Reading a nanobody interface with MobB

The target is molybdopterin-guanine dinucleotide biosynthesis protein B (MobB) from Pontibacillus, possibly just one domain of it. Its sequence is: MREYPFVILQVVGYKNSGKTSVITSLIKALQKEGLKVGTLKHHGHGGEPDKLDHGTDSSRHFDAGAVVSGVEGEGVFQWNVREKSWSLDELLNLYQPLGLDVVLVEGYKSEPYPKWVLLRDDRDVKLLKEVKNIYGIVTSGTISHDSVPCVPREEEETYIRIIKNQIKGELDGK

The site combines loops, short strands and helices, drawn mostly from the start and the latter part of the chain. The binder is a nanobody of 114 residues, which begins as: QVQLVESGGGLVQVGGSLRLSCVVSGSVSSLNTMGWYRQAPGKRREMVADINVFGITDYAGSVKGRFTISRDNAKKTSYLQMNNVKPEDTGVYYCRLIGWGEYWGQGTQVTVSS

In silico complex, binder last:
Amino acid sequence: MREYPFVILQVVGYKNSGKTSVITSLIKALQKEGLKVGTLKHHGHGGEPDKLDHGTDSSRHFDAGAVVSGVEGEGVFQWNVREKSWSLDELLNLYQPLGLDVVLVEGYKSEPYPKWVLLRDDRDVKLLKEVKNIYGIVTSGTISHDSVPCVPREEEETYIRIIKNQIKGELDGK
Amino acid sequence: QVQLVESGGGLVQVGGSLRLSCVVSGSVSSLNTMGWYRQAPGKRREMVADINVFGITDYAGSVKGRFTISRDNAKKTSYLQMNNVKPEDTGVYYCRLIGWGEYWGQGTQVTVSS
């Protein structure tokens, strides 16, 4: 597990467990605290992710075989970077010069970083055998623990506040 | 500072048993996944066993059925019970804790003799 100048939190769960919704709510809560937030998502389908710059000149450069293509406008930078494969740590290294306080990672469930686990219900409990470094659980099921928060899915304000406070606590320790 | 202190290493005969302990001390906001790794001479450090906060365990195939990891959260301690040890179990055993950071003990030598 590598060390970075930002706090890393993973949000993991099976398909339709609410990962994107939780990360979106976290971004909003963290930005209200004045924190600079990055995100990274594992593309779970085969093949390349959809390009944000589709139909642009930079997209045409990439399709022609450029290893890296980029476009900037009004302080927004978009780029495509091709490699045989990307590890999570290789991607996080690309984030280091950006002055981020926290990086929220959607997926990458086999990685060892602190994570919240989203369970749709008790049928998803096998995910707890597949992941490490659990700091909380969101679920509609019956799971409880003496020291790990287990929060109902409908109590969004509650688990967002807990996650935010965990991240802030770690930032204060830096 | 977070410190991990291993104990219980030493010399053990083939087929024997040994119990390793790792105590976590210092300012840790929460314990999370605890584990044991080992390194034999000239080899890479390899995972032996992990245990998460729910007590769910994972083992290297070479130690399944012989080694047991456990934890005592109140004492901030993990244990590795090594049974039916083999010569290939010889090495330096490291305690690992992952949380917001990653922490390692200094290691304890286990030597299996015939």

All structures and binding effects here come from computation rather than measurement. Numbering runs sequentially along each chain, without an antibody scheme. Every mutation is in the binder, and each variant is made from and compared with the best design so far.

Problem: Is a gain, a loss or no change predicted from I98V in CDR3?

Solution: A loss. I98 rests against target M1, P112 and N133, whereas valine keeps only M1. One carbon shorter, it probably lacks the reach.

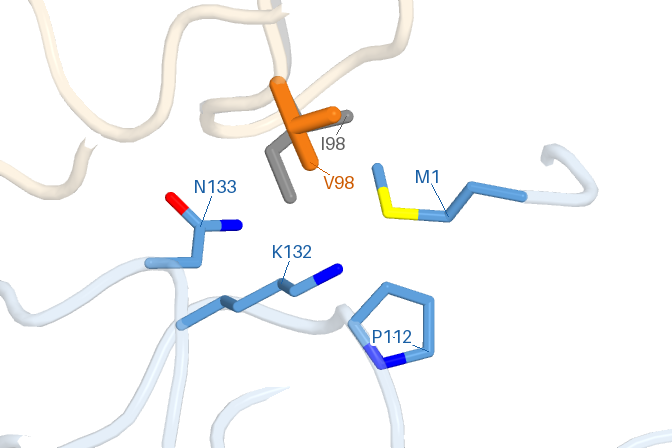
I98V with target M1, P112, K132 and N133, showing the old side chain in gray, the new in orange and target residues in blue. Here and below, any dashes link polar atoms that lie close in one sampled model; the text counts only contacts that most of the models share.

Problem: Would N32R/D50N, in CDR1 and CDR2, hurt the binder's predicted grip?

Solution: Yes, severely. N32 hydrogen-bonds to the backbone of target N133 and I134, but arginine only leans on target Y135. Neutral N50 also gives up the salt bridge to target K132. Either loss could be responsible.

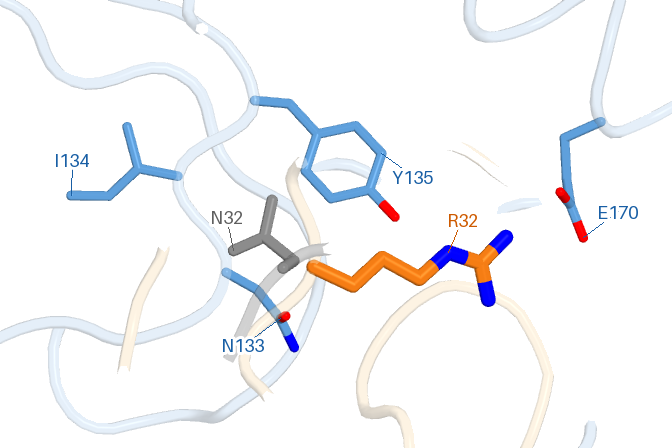
N32R with target N133, I134, Y135 and E170.

Problem: Does W100L/E102F in CDR3 strengthen the modelled hold?

Solution: No, it becomes far weaker. W100 spreads across target V7, L9, P114, Y135, Q166 and E170, while E102 hydrogen-bonds to the backbone of target M1. The variant cannot be placed reliably, so its own contacts are unknown.

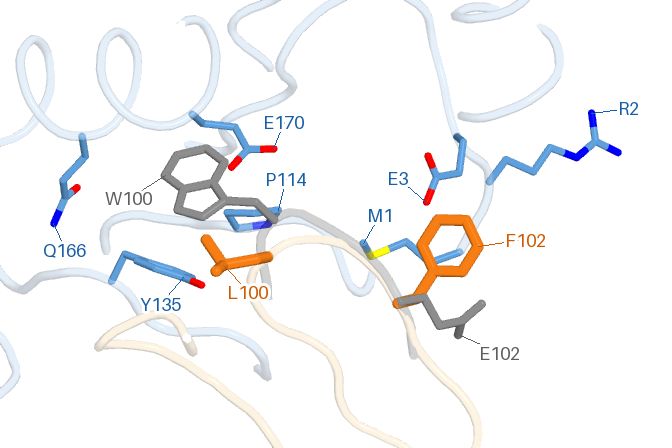
W100L/E102F laid onto the earlier pose, with target M1, P114, Y135, Q166 and E170.

Problem: What does S30G in CDR1 do to predicted affinity?

Solution: Nothing meaningful. Serine and glycine both just graze target Y135. Binder S29 gains a backbone hydrogen bond to that tyrosine, without evident benefit. The starting design stays.

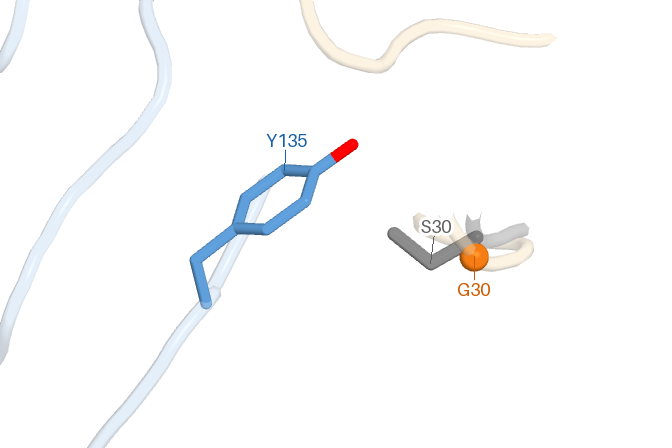
S30G with target Y135.

Problem: Should we expect a gain, a loss or no change from G99Y/E102D?

Solution: A large loss. G99 makes a backbone hydrogen bond to target N133, and E102 reaches target M1. Tyrosine may crowd the loop, or aspartate may fall short, but the variant's placement is too uncertain to tell.

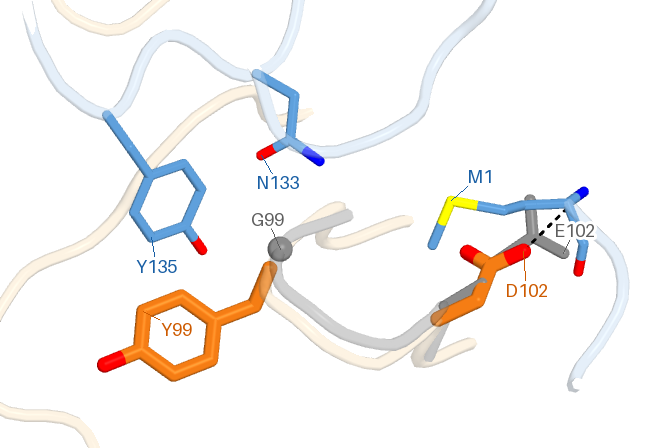
G99Y/E102D with target M1, N133 and Y135.

Problem: Would N52H in CDR2 loosen the predicted grip?

Solution: Yes, it would. N52 hydrogen-bonds to the backbone of target L128, while histidine merely brushes target V131 and K132. The ring probably cannot present a donor where the small amide does.

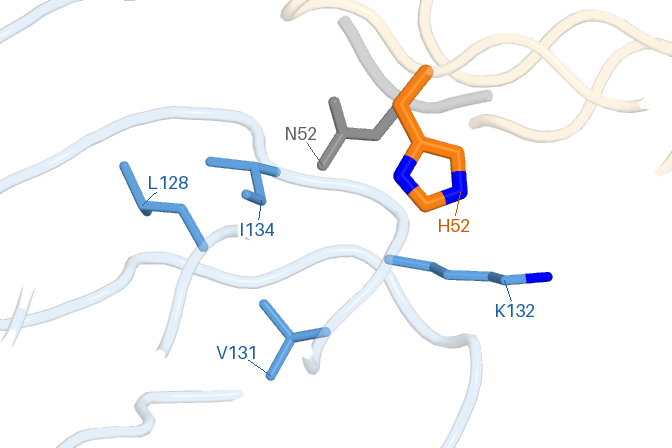
N52H with target L128, V131, K132 and I134.

Problem: Does I98T strengthen computed binding?

Solution: No, binding gets much weaker. Threonine hydrogen-bonds to target N133 but abandons target M1 and P112. Binder N32 loses its backbone partners, although binder L31 gains contact with target Y135, S147 and V148. A small polar residue seems a poor substitute for hydrophobic bulk here.

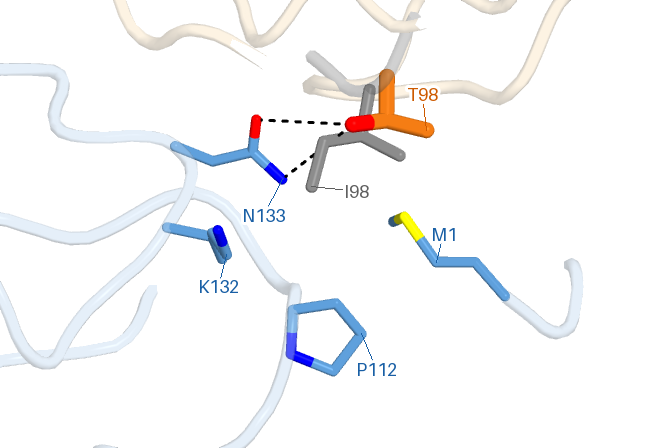
I98T with target M1, P112, K132 and N133.

Problem: What does G99E do to predicted affinity?

Solution: It lowers it. The backbone bond to target N133 survives and glutamate adds a hydrogen bond to target Y135, so the contacts do not explain the drop. Stripping water from the charged group may be costly.

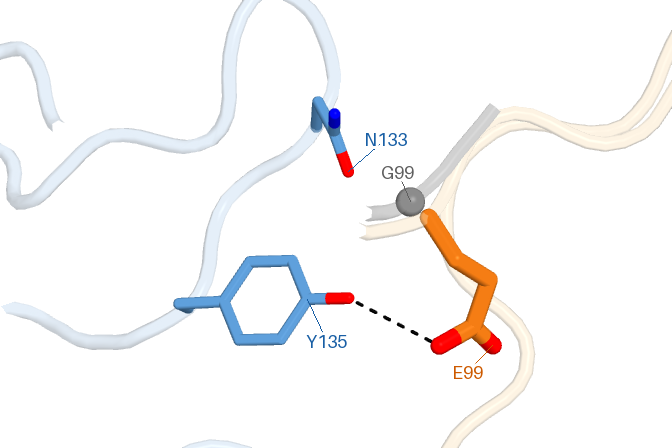
G99E with target N133 and Y135.

Problem: Is a gain, a loss or no change computed for D50G/I98V?

Solution: A loss. Glycine removes the salt bridge to target K132, and valine again reaches only target M1. Binder N32 loses its hydrogen bonds as binder L31 meets target S147 and V148. Since I98V is unfavorable alone, the salt bridge's worth remains unclear.

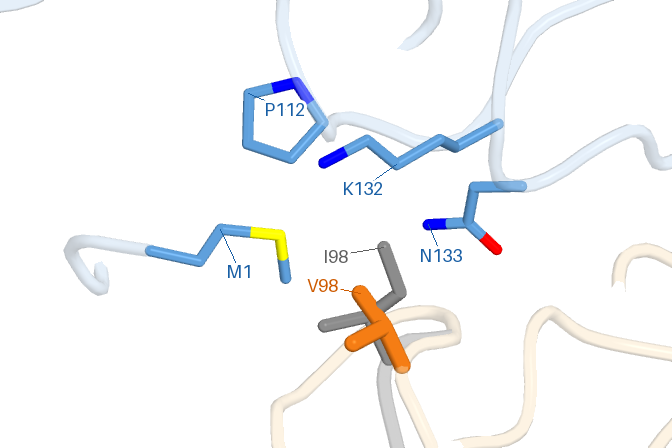
I98V with target M1, P112, K132 and N133.

Problem: Would F54G in CDR2 hurt the modelled grip?

Solution: Yes, greatly. F54 covers a largely hydrophobic patch formed by target I134, I137, I143, H145 and V148. Glycine has no side chain to fill it, which probably explains why no dependable binding arrangement emerges.

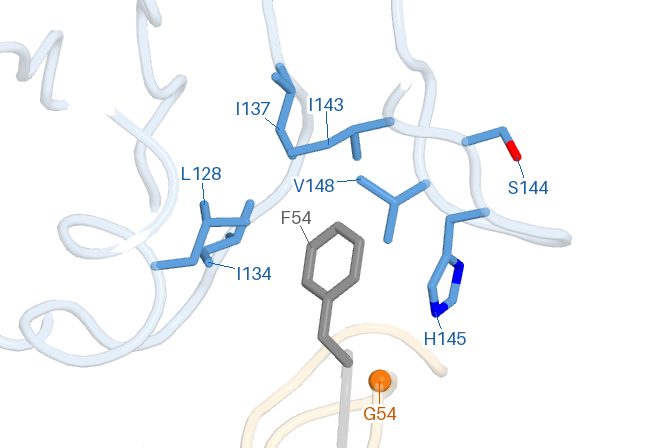
F54G laid onto the earlier pose, with target I134, I137, I143, H145 and V148.

Problem: Does I98L/G99T strengthen the predicted hold?

Solution: Yes, it does. Leucine retains target M1, P112 and N133 and adds K132, while threonine preserves the backbone bond to N133. Leucine may fit better, or threonine may stiffen the loop, but their contributions cannot be separated. Both carry forward.

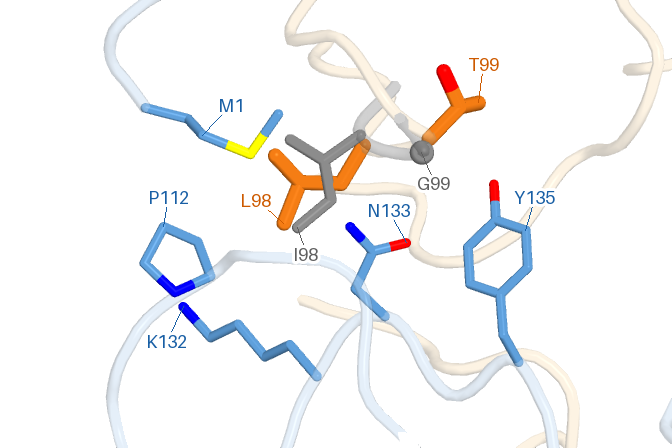
I98L/G99T with target M1, P112, K132, N133 and Y135.

Problem: What does I56F in CDR2 do to computed affinity?

Solution: It raises it. Both side chains lie against target L128 and K129, but the ring plausibly covers more of the leucine and the lysine's hydrocarbon stem. Binder N52 also gains a hydrogen bond to the backbone of target V131. F56 joins the best design so far.

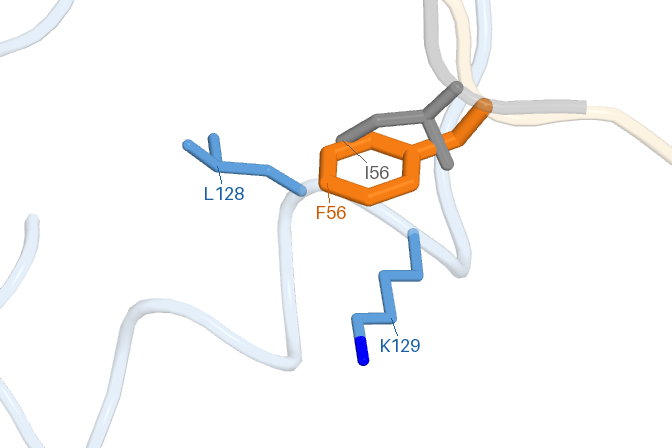
I56F with target L128 and K129.

Problem: Is a gain, a loss or no change expected from T33R/N52D?

Solution: A large loss. T33 in CDR1 touches target K132 and hydrogen-bonds to the backbone of target N133, while N52 bonds to the backbone of target L128 and V131. The variant has no trustworthy placement. Arginine may repel the lysine, and aspartate cannot donate to backbone carbonyls.

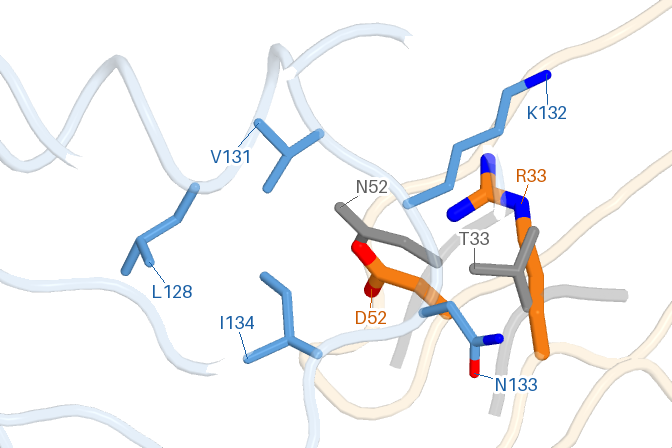
T33R/N52D with target L128, V131, K132, N133 and I134.

Problem: Would N32S/G101I hurt the predicted grip?

Solution: No, binding should hold steady. Serine still hydrogen-bonds to target N133 and the I134 backbone, and binder S30 takes up contact with target Y135. I101 in CDR3 only skims target M1, E3 and E170. Neither mutation is kept.

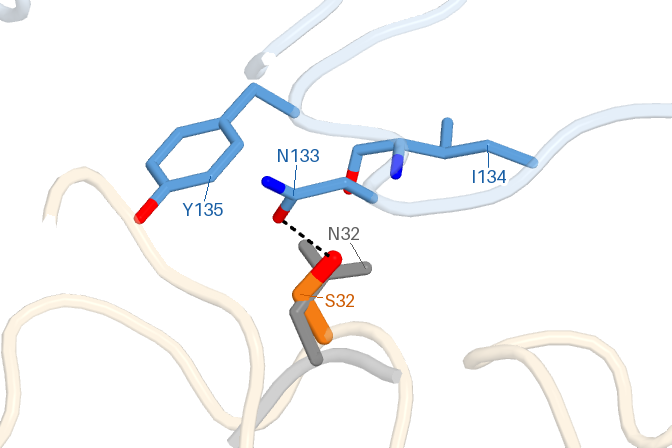
N32S with target N133, I134 and Y135.

Problem: Does W100L/E102M strengthen modelled binding?

Solution: No, it weakens it greatly. Of tryptophan's broad footprint, which now includes target I167, leucine retains only Y135. Methionine touches target M1 but loses the hydrogen bond. A new bond from binder T99 to target Y135 does not compensate. The missing ring is a likely cause, though it is not tested alone.

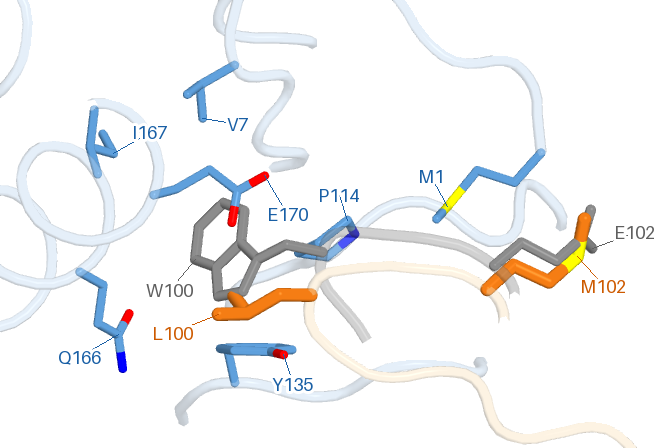
W100L/E102M with target M1, V7, P114, Y135, Q166, I167 and E170.

Problem: What does F54L/G101R do to predicted affinity?

Solution: It raises it. Leucine keeps target L128, I134 and H145 but releases I137 and V148, and binder V53 loses its backbone bond to H145. Where glycine only grazes target M1, arginine lies against target E3. Opposite charges may help, although no salt bridge appears and neither mutation can claim the credit. Both are kept.

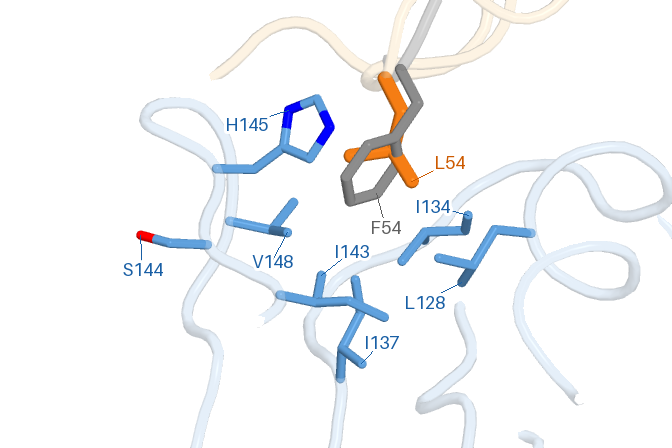
F54L with target L128, I134, I137, H145 and V148.

Problem: Is a gain, a loss or no change predicted from L98W/T99N?

Solution: A loss. Tryptophan keeps target K132 but leaves M1 and P112, perhaps because it is too bulky to sit like leucine. Asparagine preserves the backbone bond to target N133. Binder R96 no longer sits near the like charge of K132, but any relief is insufficient.

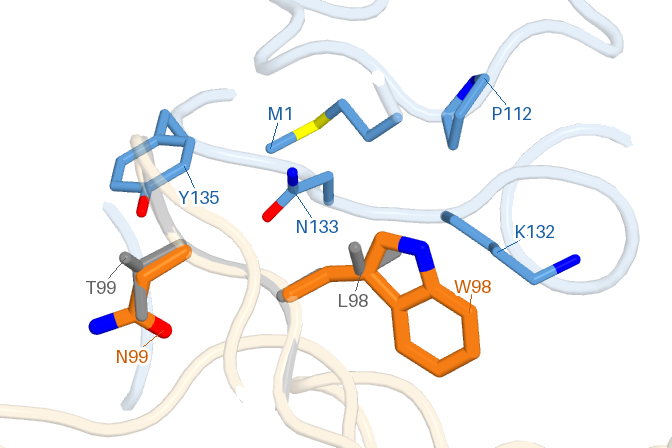
L98W/T99N with target M1, P112, K132, N133 and Y135.

Problem: Would N32A/E102L hurt the computed grip?

Solution: Yes, it would. Alanine makes no lasting contact where N32 bonds to target N133 and I134, and leucine touches target M1 without hydrogen bonding. Binder T33 stops resting against target K132, and binder W100 loses its backbone bond to target Y135. Binder L31 gains target Y135 and V148, apparently too little in exchange.

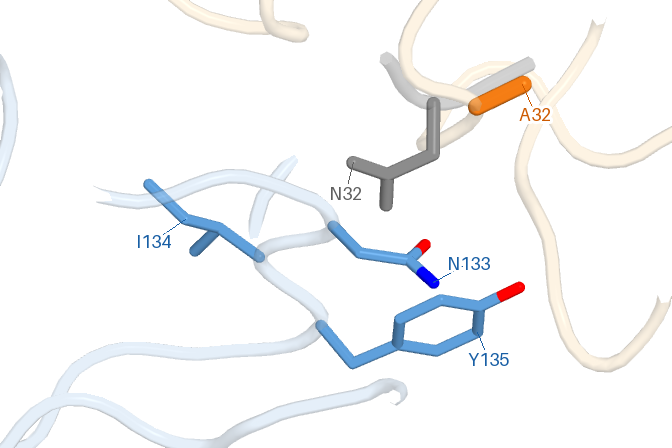
N32A with target N133, I134 and Y135.

The best design overall carries F54L/I56F/I98L/G99T/G101R. It is predicted to bind far better than the starting nanobody, with a confidently modelled interface. Its sequence is: QVQLVESGGGLVQVGGSLRLSCVVSGSVSSLNTMGWYRQAPGKRREMVADINVLGFTDYAGSVKGRFTISRDNAKKTSYLQMNNVKPEDTGVYYCRLLTWREYWGQGTQVTVSS

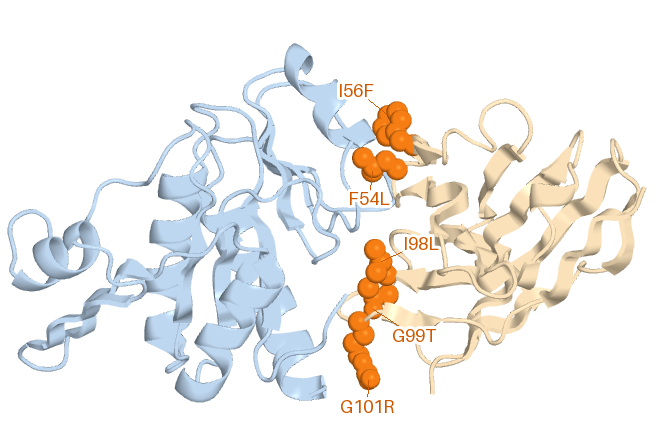
The final complex, with the target pale blue, the binder pale orange and side chains that differ from the start as orange spheres.

The predictions favor hydrophobic contacts arranged around the target's L128 to Y135 stretch. At binder position 98 they favor a medium aliphatic side chain reaching target M1 and P112, and at 56 an aromatic ring over target L128 and K129. Position 54 suits leucine or phenylalanine against target I134 and H145. W100 has the broadest footprint and is best retained, although it is only ever replaced together with E102.

They also favor compact hydrogen-bonding residues along that stretch: asparagine or perhaps serine at binder position 32, threonine at 33 and asparagine at 52. The best design keeps binder D50 opposite target K132 and binder E102 at target M1, with threonine at 99 and arginine at 101, though none of these is tested alone.

The predictions disfavor shrinking position 98 or making it polar, emptying 54, and placing histidine at 52 or glutamate at 99. An extra hydrogen bond is no guarantee of improvement, especially when it displaces hydrophobic contact.